# Designing an antibody Fv against a Cyanophyceae acetyltransferase

Target acetyltransferase: MYKIIKEVFKSRLERWFKSYIETYIEQYIKQYMFEGEFDEQIKNVILNHHLVYGDPQRLRLSKSCIVNNALFNLSSGNIYIGEDVFFGHNVSLITGTHDYNKLGKERMYDFPTEGNDILIEEGVWIASNVTVIGPCKIGKHSVVAAGAVVKDDVPSYHVVAGIPAKTIKEISTR

Starting Fv, with each chain numbered sequentially: VH: QVQLVQSGAEVKKPGASVKVSCKAFGYTSTRYYIHWVRQAPGQGLEWVGWINMRFDITNYAQKFQGRVTMTRDTSISTAYMELSRLRSDDTAVYYCARGSDYPSTRAIWGQGTMVTVSS VL: DIQMTQSPSSVSASVGDRVTIACRASESVEDAVNWYQQRPGKAPQLLIYAADYLASGVPSRFSGSGSGTDFTLTINSLQPEDFATYYCQQTRKQPRTFGGGTKLEIK

Folding the sequences together gives this model.
Amino acid sequence: MYKIIKEVFKSRLERWFKSYIETYIEQYIKQYMFEGEFDEQIKNVILNHHLVYGDPQRLRLSKSCIVNNALFNLSSGNIYIGEDVFFGHNVSLITGTHDYNKLGKERMYDFPTEGNDILIEEGVWIASNVTVIGPCKIGKHSVVAAGAVVKDDVPSYHVVAGIPAKTIKEISTR
Amino acid sequence: QVQLVQSGAEVKKPGASVKVSCKAFGYTSTRYYIHWVRQAPGQGLEWVGWINMRFDITNYAQKFQGRVTMTRDTSISTAYMELSRLRSDDTAVYYCARGSDYPSTRAIWGQGTMVTVSS
Amino acid sequence: DIQMTQSPSSVSASVGDRVTIACRASESVEDAVNWYQQRPGKAPQLLIYAADYLASGVPSRFSGSGSGTDFTLTINSLQPEDFATYYCQQTRKQPRTFGGGTKLEIK
């Protein structure tokens, strides 16, 4: 009698406990892997995914470009990024502007909706924390040093730096 | 005296191509897009596309992709729109328009170019 | 593409009347709506930008309102020169689509 009762109780307890553990282990593994993968996805977005403000159809990225976490403000123009262009981190390309001679709601709402385009030609390197303000063309194979603010066109094969950015070196092509 | 002057009316057969010109007077066009908008007889306005006159970059409405080509010659301040493989429902007045720096400023429109596609 | 649905397609009114024309976007365009007036045989002319701001040289009898998806153009005290077709246009996204038009006819 004691042996039969003990075996029945043990068997039911083992099945119940196994089911309970399997359920909690599955939930715990799901939560741990999801939260860990979610944290890695958030880090990846912060570092490697660009942000778009405005109509995303205004952004044309070449397949070989690397823009990392750049901000693309498309409110007043289109942005074109050529082949083999690469950015550091926290680069901002800003088409958006407002008329500072207007006040109140006119300043806020009467802003250019087109024409302040930014063109980054092939092979350009834009270092970290650069701001580019449209309208602007950065010529092919040029380099923009970290922290620069570019508001004027940059000729091809030039290195520019500073605020506002100015040529500091020409790149030899031979 | 800012104005856009378009080429004259055209009569075409189905399957042909038409090229409409739009010459700008009284301003530099390097900053502005030139938009193309058409209007079939008795119908509303239909956006065809734009060209960035400074960068020679275009954007076409999906309906016209593959049939429209927009070009420019900045030396004479002129934009062009070419529409190929014409069909009878391409019969319309074709307008060019300059976008403004600010929306409060009225856009400048050309006088329109009638394109008639008939057998 | 964002669809712009304009109503009515036509309206008959007398000089001095108040006329309201509606435009609805298929998705939110915030306040990025323009209104145009097109007189017969002429190119369109901008009346209203950013939903409710008058373009330069437009008479104060014209006004616009709305945000998001629903927009209106109002003409207070209709004048004979207001006989035209009116179009809305969204400017939030490309293509910058037009409404189908509203023909204003004077009785």
């Amino acid at each position: 009698m004691y042996k039969i009762i003990k075996e029945v109780f043990k068997s039911r307890l083992e099945r119940w406990f196994k089911s309970y553990i399997e359920t909690y282990i599955e939930q715990y593994i799901k939560q741990y892997m999801f939260e860990g993968e979610f944290d890695e996805q958030i880090k990846n977005v912060i570092l490697n995914h660009h942000l778009v403000y405005g109509d995303p159809q205004r952004l044309r990225l070449s397949k070989s470009c690397i823009v990392n976490n750049a901000l693309f403000n498309l409110s007043s123009g289109n942005i074109y990024i050529g082949e083999d262009v690469f950015f550091g981190h926290n680069v901002s390309l800003i088409t958006g502007t407002h008329d500072y001679n207007k006040l109140g709601k006119e300043r806020m709402y009467d802003f250019p909706t087109e024409g302040n385009d930014i063109l980054i030609e092939e092979g350009v390197w834009i270092a970290s924390n650069v701001t580019v303000i449209g309208p602007c063309k950065i010529g092919k194979h040029s380099v923009v040093a970290a922290g620069a603010v570019v508001k004027d066109d940059v000729p091809s094969y030039h290195v520019v730096a500073g605020i506002p950015a100015k040529t500091i070196k020409e790149i030899s092509t031979r | 005296q800012v104005q856009l002057v378009q080429s004259g009316a055209e009569v075409k057969k189905p399957g042909a191509s038409v090229k409409v010109s739009c010459k700008a007077f009284g301003y530099t066009s390097t900053r502005y897009y030139i938009h193309w908008v058409r209007q079939a007889p008795g119908q509303g306005l239909e956006w065809v596309g734009w060209i960035n006159m400074r960068f020679d970059i275009t954007n076409y409405a999906q309906k016209f992709q593959g049939r429209v080509t927009m070009t420019r010659d900045t030396s004479i301040s002129t934009a062009y729109m070419e529409l190929s493989r014409l069909r009878s429902d391409d019969t319309a007045v074709y307008y060019c328009a300059r976008g403004s720096d600010y929306p409060s400023t009225r856009a400048i429109w050309g006088q329109g170019t009638m394109v008639t596609v008939s057998s | 593409d964002i669809q712009m649905t304009q109503s009515p397609s036509s309206v008959s009114a007398s000089v001095g009347d108040r006329v309201t024309i509606a435009c609805r976007a298929s998705e939110s365009v915030e306040d990025a709506v323009n209104w145009y007036q097109q007189r017969p045989g002429k190119a369109p002319q901008l009346l209203i930008y950013a939903a409710d701001y008058l373009a330069s040289g437009v008479p104060s009898r014209f006004s616009g309102s709305g945000s998001g998806t629903d927009f209106t153009l109002t003409i207070n005290s209709l004048q004979p020169e207001d006989f035209a077709t009116y179009y809305c246009q969204q400017t939030r996204k490309q293509p910058r689509t037009f409404g189908g038009g509203t023909k204003l006819e004077i009785k």

All structures and effects below are computed predictions, not measurements, and real binding may differ.

## 1. What do H:Y33P and L:Q94V do to the starting design?

Together they are expected to hurt badly. In the starting design, our first template, H:Y33 in heavy-chain CDR-H1 hydrogen-bonds to target N78 and D117 and rests against E114, G115 and D117 (target residues carry no prefix). L:Q94, in light-chain CDR-L3, makes a backbone hydrogen bond to D55.

The mutant cannot be placed reliably on the target. Proline lacks tyrosine's aromatic ring and hydroxyl, a plausible cause, but either replacement could contribute. Neither is kept.

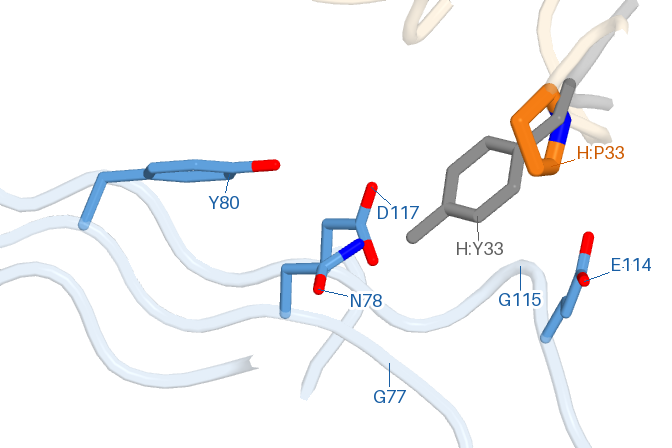
H:Y33P near target N78, E114, G115 and D117, with the old side chain gray, the new one orange and target residues blue. Throughout, dashed lines are the polar contacts of just the one model drawn; the text counts only contacts that most of the models share.

## 2. How does a mutant with L:Y49N and L:K93Y fare?

It is expected to make little difference, so the template stays. Framework residue L:Y49 lies against target D110, which the shorter asparagine hardly reaches. L:Y53 gains contact with D110, perhaps compensating. In CDR-L3, tyrosine at L:93 leans on target D55 as the lysine does.

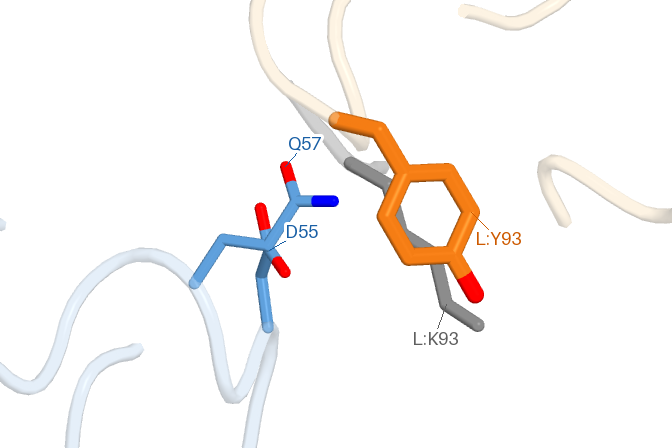
L:K93Y beside target D55 and Q57.

## 3. What happens with H:R31K alone?

This CDR-H1 replacement is expected to help, and the mutant becomes the template. Arginine hydrogen-bonds to target N116, whereas lysine keeps the positive charge but finds no lasting partner. Contact between L:K93 and target D55 also fades. These contacts do not explain the gain.

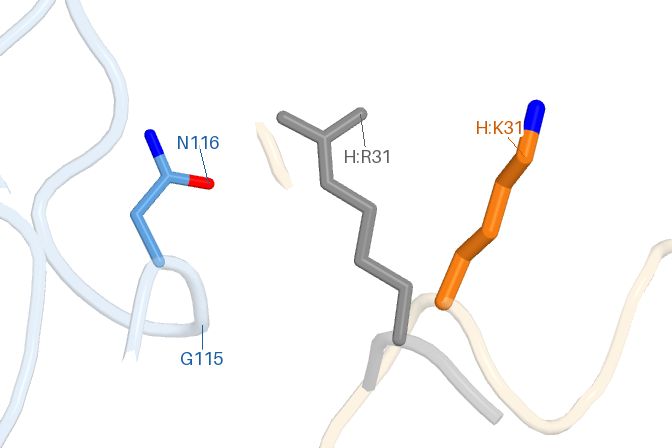
H:R31K with target G115 and N116.

## 4. What comes of pairing H:N52D with H:R54K?

The pair is expected to hurt severely and is dropped. In the template's CDR-H2, H:N52 hydrogen-bonds to target D117, and H:R54 forms a salt bridge with D153.

No dependable complex is predicted for the mutant. Aspartate may be repelled by D117, and lysine may not reproduce arginine's reach toward D153, but the two effects cannot be separated.

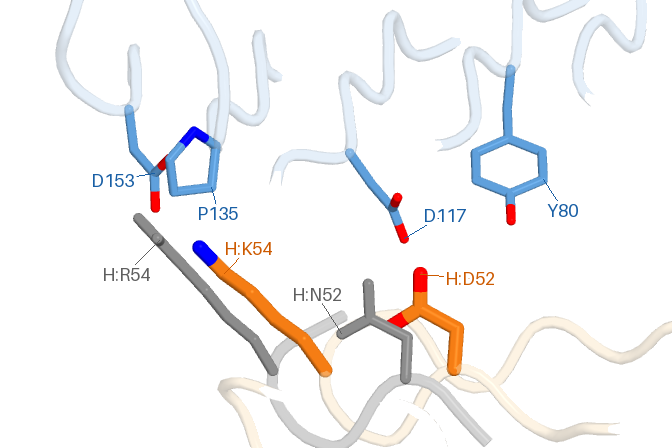
H:N52D and H:R54K among target Y80, D117, P135 and D153.

## 5. How do H:Y33P and H:Y102K affect the template?

They are expected to hurt greatly, and neither is carried forward. H:Y102 in CDR-H3 nestles against target D99, D110, F111 and P112, while H:Y33 bonds to N78 and D117. With both rings gone, the antibody's placement is uncertain. Both mutants containing H:Y33P fare poorly, which casts suspicion on it without isolating it.

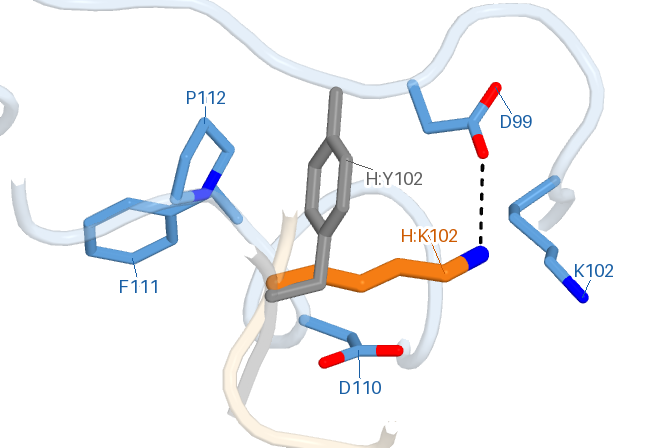
H:Y102K near target D99, K102, D110, F111 and P112.

## 6. What is the effect of H:F55Y with H:Y102P?

The expected effect is about neutral, leaving the template unchanged. H:F55 in CDR-H2 covers target D117, L119, C136 and K137. Tyrosine sits against C136, K137 and D153 instead, hydrogen-bonding to D153 and the backbone of C136 and K137. Proline at H:102 loses D99 but retains D110, F111 and P112.

Nearby, H:D101 gains contact with target P112 and a hydrogen bond to the T113 backbone. H:R54 trades its D153 salt bridge for contact with P135, and H:T58 loses its backbone bond to R60. Gains and losses may simply cancel.

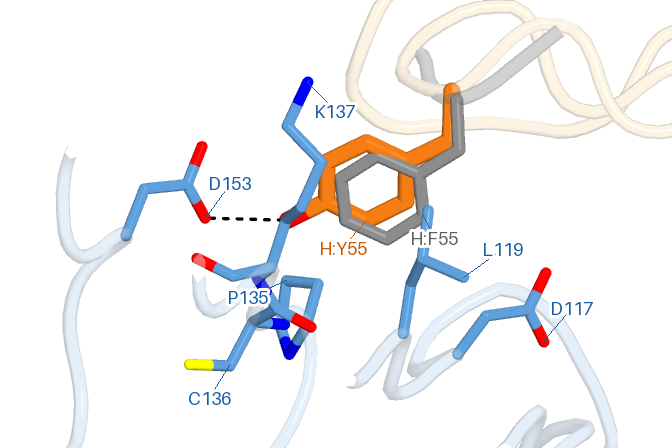
H:F55Y with target D117, L119, C136, K137 and D153.

## 7. What does H:R54I do by itself?

It is expected to hurt a great deal, so arginine stays. Isoleucine cannot form the salt bridge with target D153, and the mutant has no trustworthy docked structure. A long, positive side chain probably suits this acidic spot. The bridge may not be the whole story, since mutant 6 loses it at no net cost while keeping arginine and making other bonds.

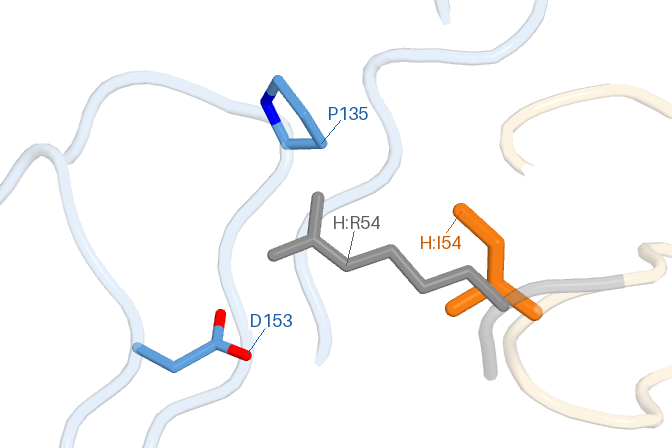
H:R54I beside target P135 and D153.

## 8. How does H:F55V compare with the template?

Valine is expected to hurt and is not kept. Where phenylalanine spans target D117, L119, C136 and K137, valine reaches only K137. Since tyrosine is tolerated in mutant 6, this patch seems to need the breadth of an aromatic ring more than hydrophobicity alone.

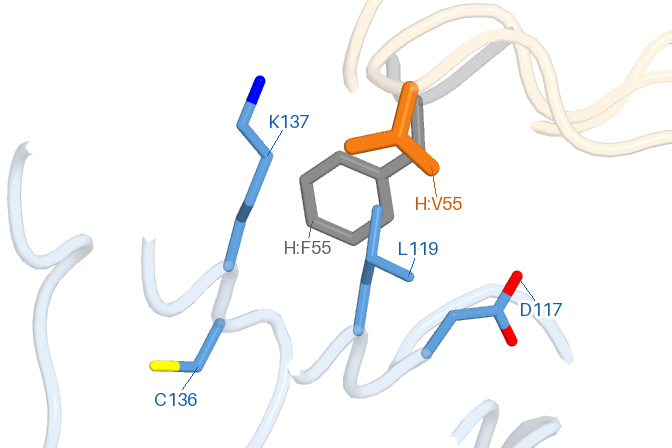
H:F55V near target D117, L119, C136 and K137.

## 9. What follows from L:T91Y and L:K93R?

These CDR-L3 replacements are expected to help, and both join H:R31K in the template. L:T91 has no persistent target contact, but the larger tyrosine reaches T113. Arginine at L:93 settles against target D55, which lysine only grazes.

L:Q94 also regains its backbone bond to D55 and meets R58, while L:Y49 rests on D110 again. Added packing and a positive group beside an aspartate may both contribute, in unknown shares.

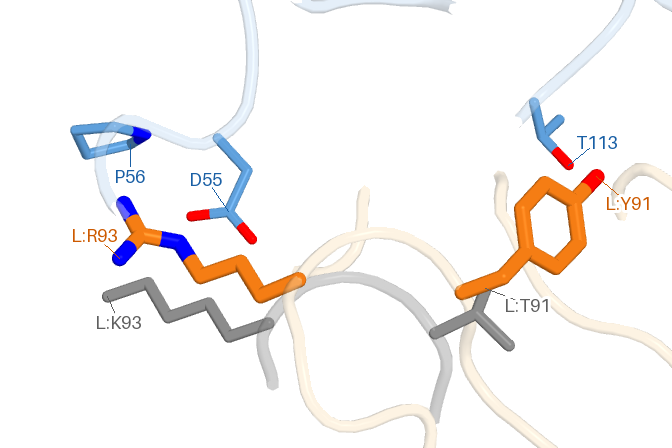
L:T91Y and L:K93R with target D55, P56 and T113.

## 10. Where do H:N52P and H:G99V take the design?

The combination is expected to hurt, and the template stands. Proline gives up the H:N52 hydrogen bond to target D117 and only skims D117 and Y80. Valine at H:99 in CDR-H3 has marginal contact with target E114, like glycine. The lost bond or an altered loop shape may outweigh the new contacts of H:K31, which touches G115 and hydrogen-bonds to N116.

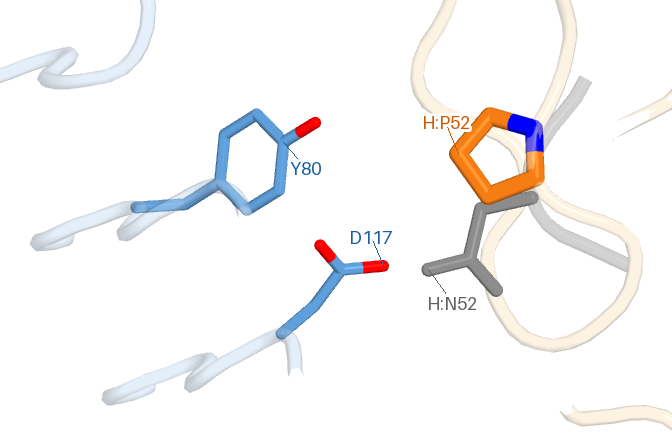
H:N52P beside target Y80 and D117.

## 11. What changes with H:T105R and L:D31H?

The pair is expected to help, making this mutant the template. In CDR-L1, aspartate scarcely meets target Y109, whereas histidine lies against it, plausibly because a ring offers tyrosine more surface. Neither threonine nor arginine at H:105 in CDR-H3 holds a target contact. Both replacements make the antibody's net charge more positive, which may suit this largely acidic site, but neither can be credited alone.

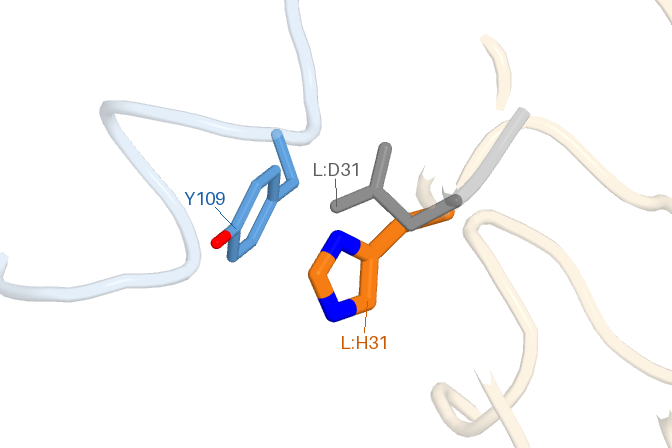
L:D31H next to target Y109.

## 12. How do L:R92A and L:Q94V perform together?

They are expected to hurt and are set aside. Besides its backbone bond to target D55, the template's L:Q94 contacts R58 and hydrogen-bonds to N78. Valine makes backbone bonds to D55 and Q57 but loses R58 and N78. L:R92 brushes G54 and D55, and alanine brushes only D55.

The template's salt bridge between L:R93 and D55 also disappears, although H:S104 gains a hydrogen bond to target K102. Lost polar contacts around CDR-L3 may explain the decline.

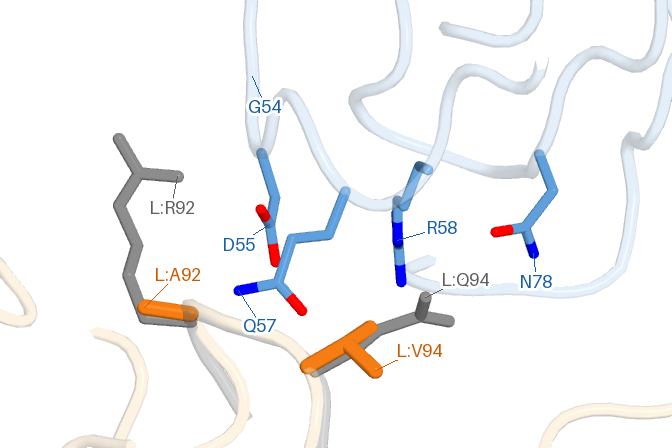
L:R92A and L:Q94V among target G54, D55, Q57, R58 and N78.

## 13. What if L:Q94V comes with L:P95R?

This pairing is also expected to hurt, so the template remains. Valine keeps the backbone bond to target D55 and touches Q57 and R58, but has no amide to bond with N78. L:P95 has no stable target contact, and arginine there just reaches Q57.

Elsewhere, L:Y53 gains a bond to the target's E106 backbone, while H:F55 loses C136, H:I57 loses L119 and L:R96 loses its bond to T113. Every mutant with L:Q94V falls behind, suggesting that glutamine matters, though valine is never tested alone.

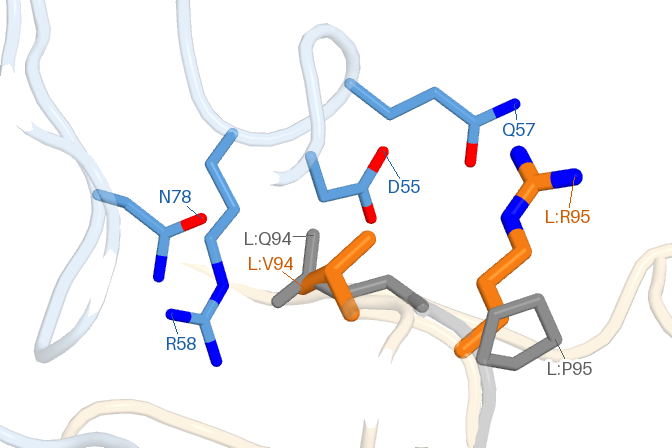
L:Q94V and L:P95R near target D55, Q57, R58 and N78.

## 14. What results from H:N52F and H:G99R?

These replacements are expected to hurt heavily, and neither is kept. Phenylalanine lies against target G115 and D117 but cannot make asparagine's hydrogen bond. Arginine at H:99 bonds to target T113, where glycine only grazes E114.

H:K31 gains contact with P135, but H:Y33 loses G115, and H:Y102 and H:P103 both lose D110. The added bulk may push neighboring residues out of position.

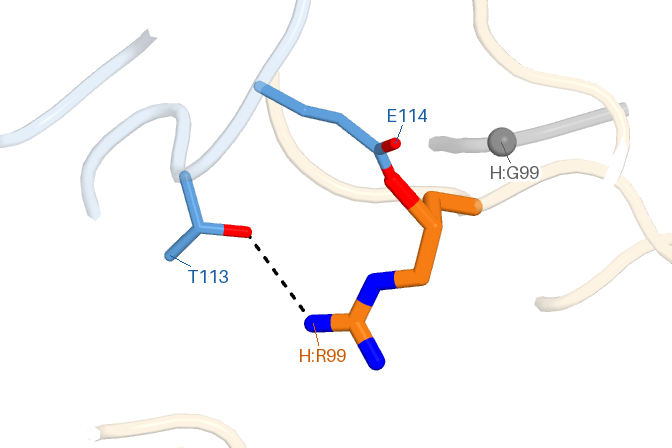
H:G99R beside target T113 and E114.

## What this target wants from a binder

The best design is mutant 11, carrying H:R31K, H:T105R, L:D31H, L:T91Y and L:K93R. It is predicted to be far better than the start, with a confidently modelled interface.

Final sequence: VH: QVQLVQSGAEVKKPGASVKVSCKAFGYTSTKYYIHWVRQAPGQGLEWVGWINMRFDITNYAQKFQGRVTMTRDTSISTAYMELSRLRSDDTAVYYCARGSDYPSRRAIWGQGTMVTVSS VL: DIQMTQSPSSVSASVGDRVTIACRASESVEHAVNWYQQRPGKAPQLLIYAADYLASGVPSRFSGSGSGTDFTLTINSLQPEDFATYYCQQYRRQPRTFGGGTKLEIK

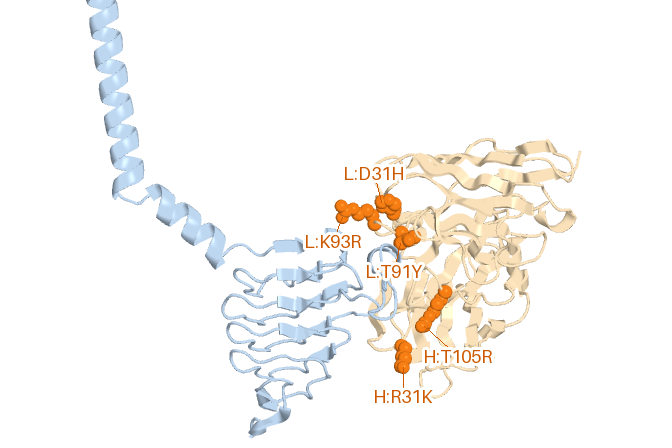
The whole final complex, with the target pale blue, the binder pale orange and side chains that differ from the start as orange spheres.

On the heavy chain, the predictions favor hydrogen-bonding side chains facing target D117, namely tyrosine at H:33 and asparagine at H:52. Single replacements give the clearest support to arginine at H:54 near D153, an aromatic ring at H:55 over C136 and K137, and lysine over arginine at H:31. CDR-H3 covers the region around target D110, where H:102 can be tyrosine or, at least alongside H:F55Y, proline. H:H35 and L:R96 engage target E114, though neither is varied.

On the light chain, the evidence comes from paired replacements. It favors rings at L:31 and L:91 against target Y109 and T113, arginine at L:93 beside D55, and glutamine at L:94 reaching N78.

The predictions argue against branched aliphatic side chains at H:54 and H:55. With less certainty about each individual replacement, they also disfavor proline at H:33, valine at L:94, larger residues at H:99, and acidic, rigid or bulky residues at H:52.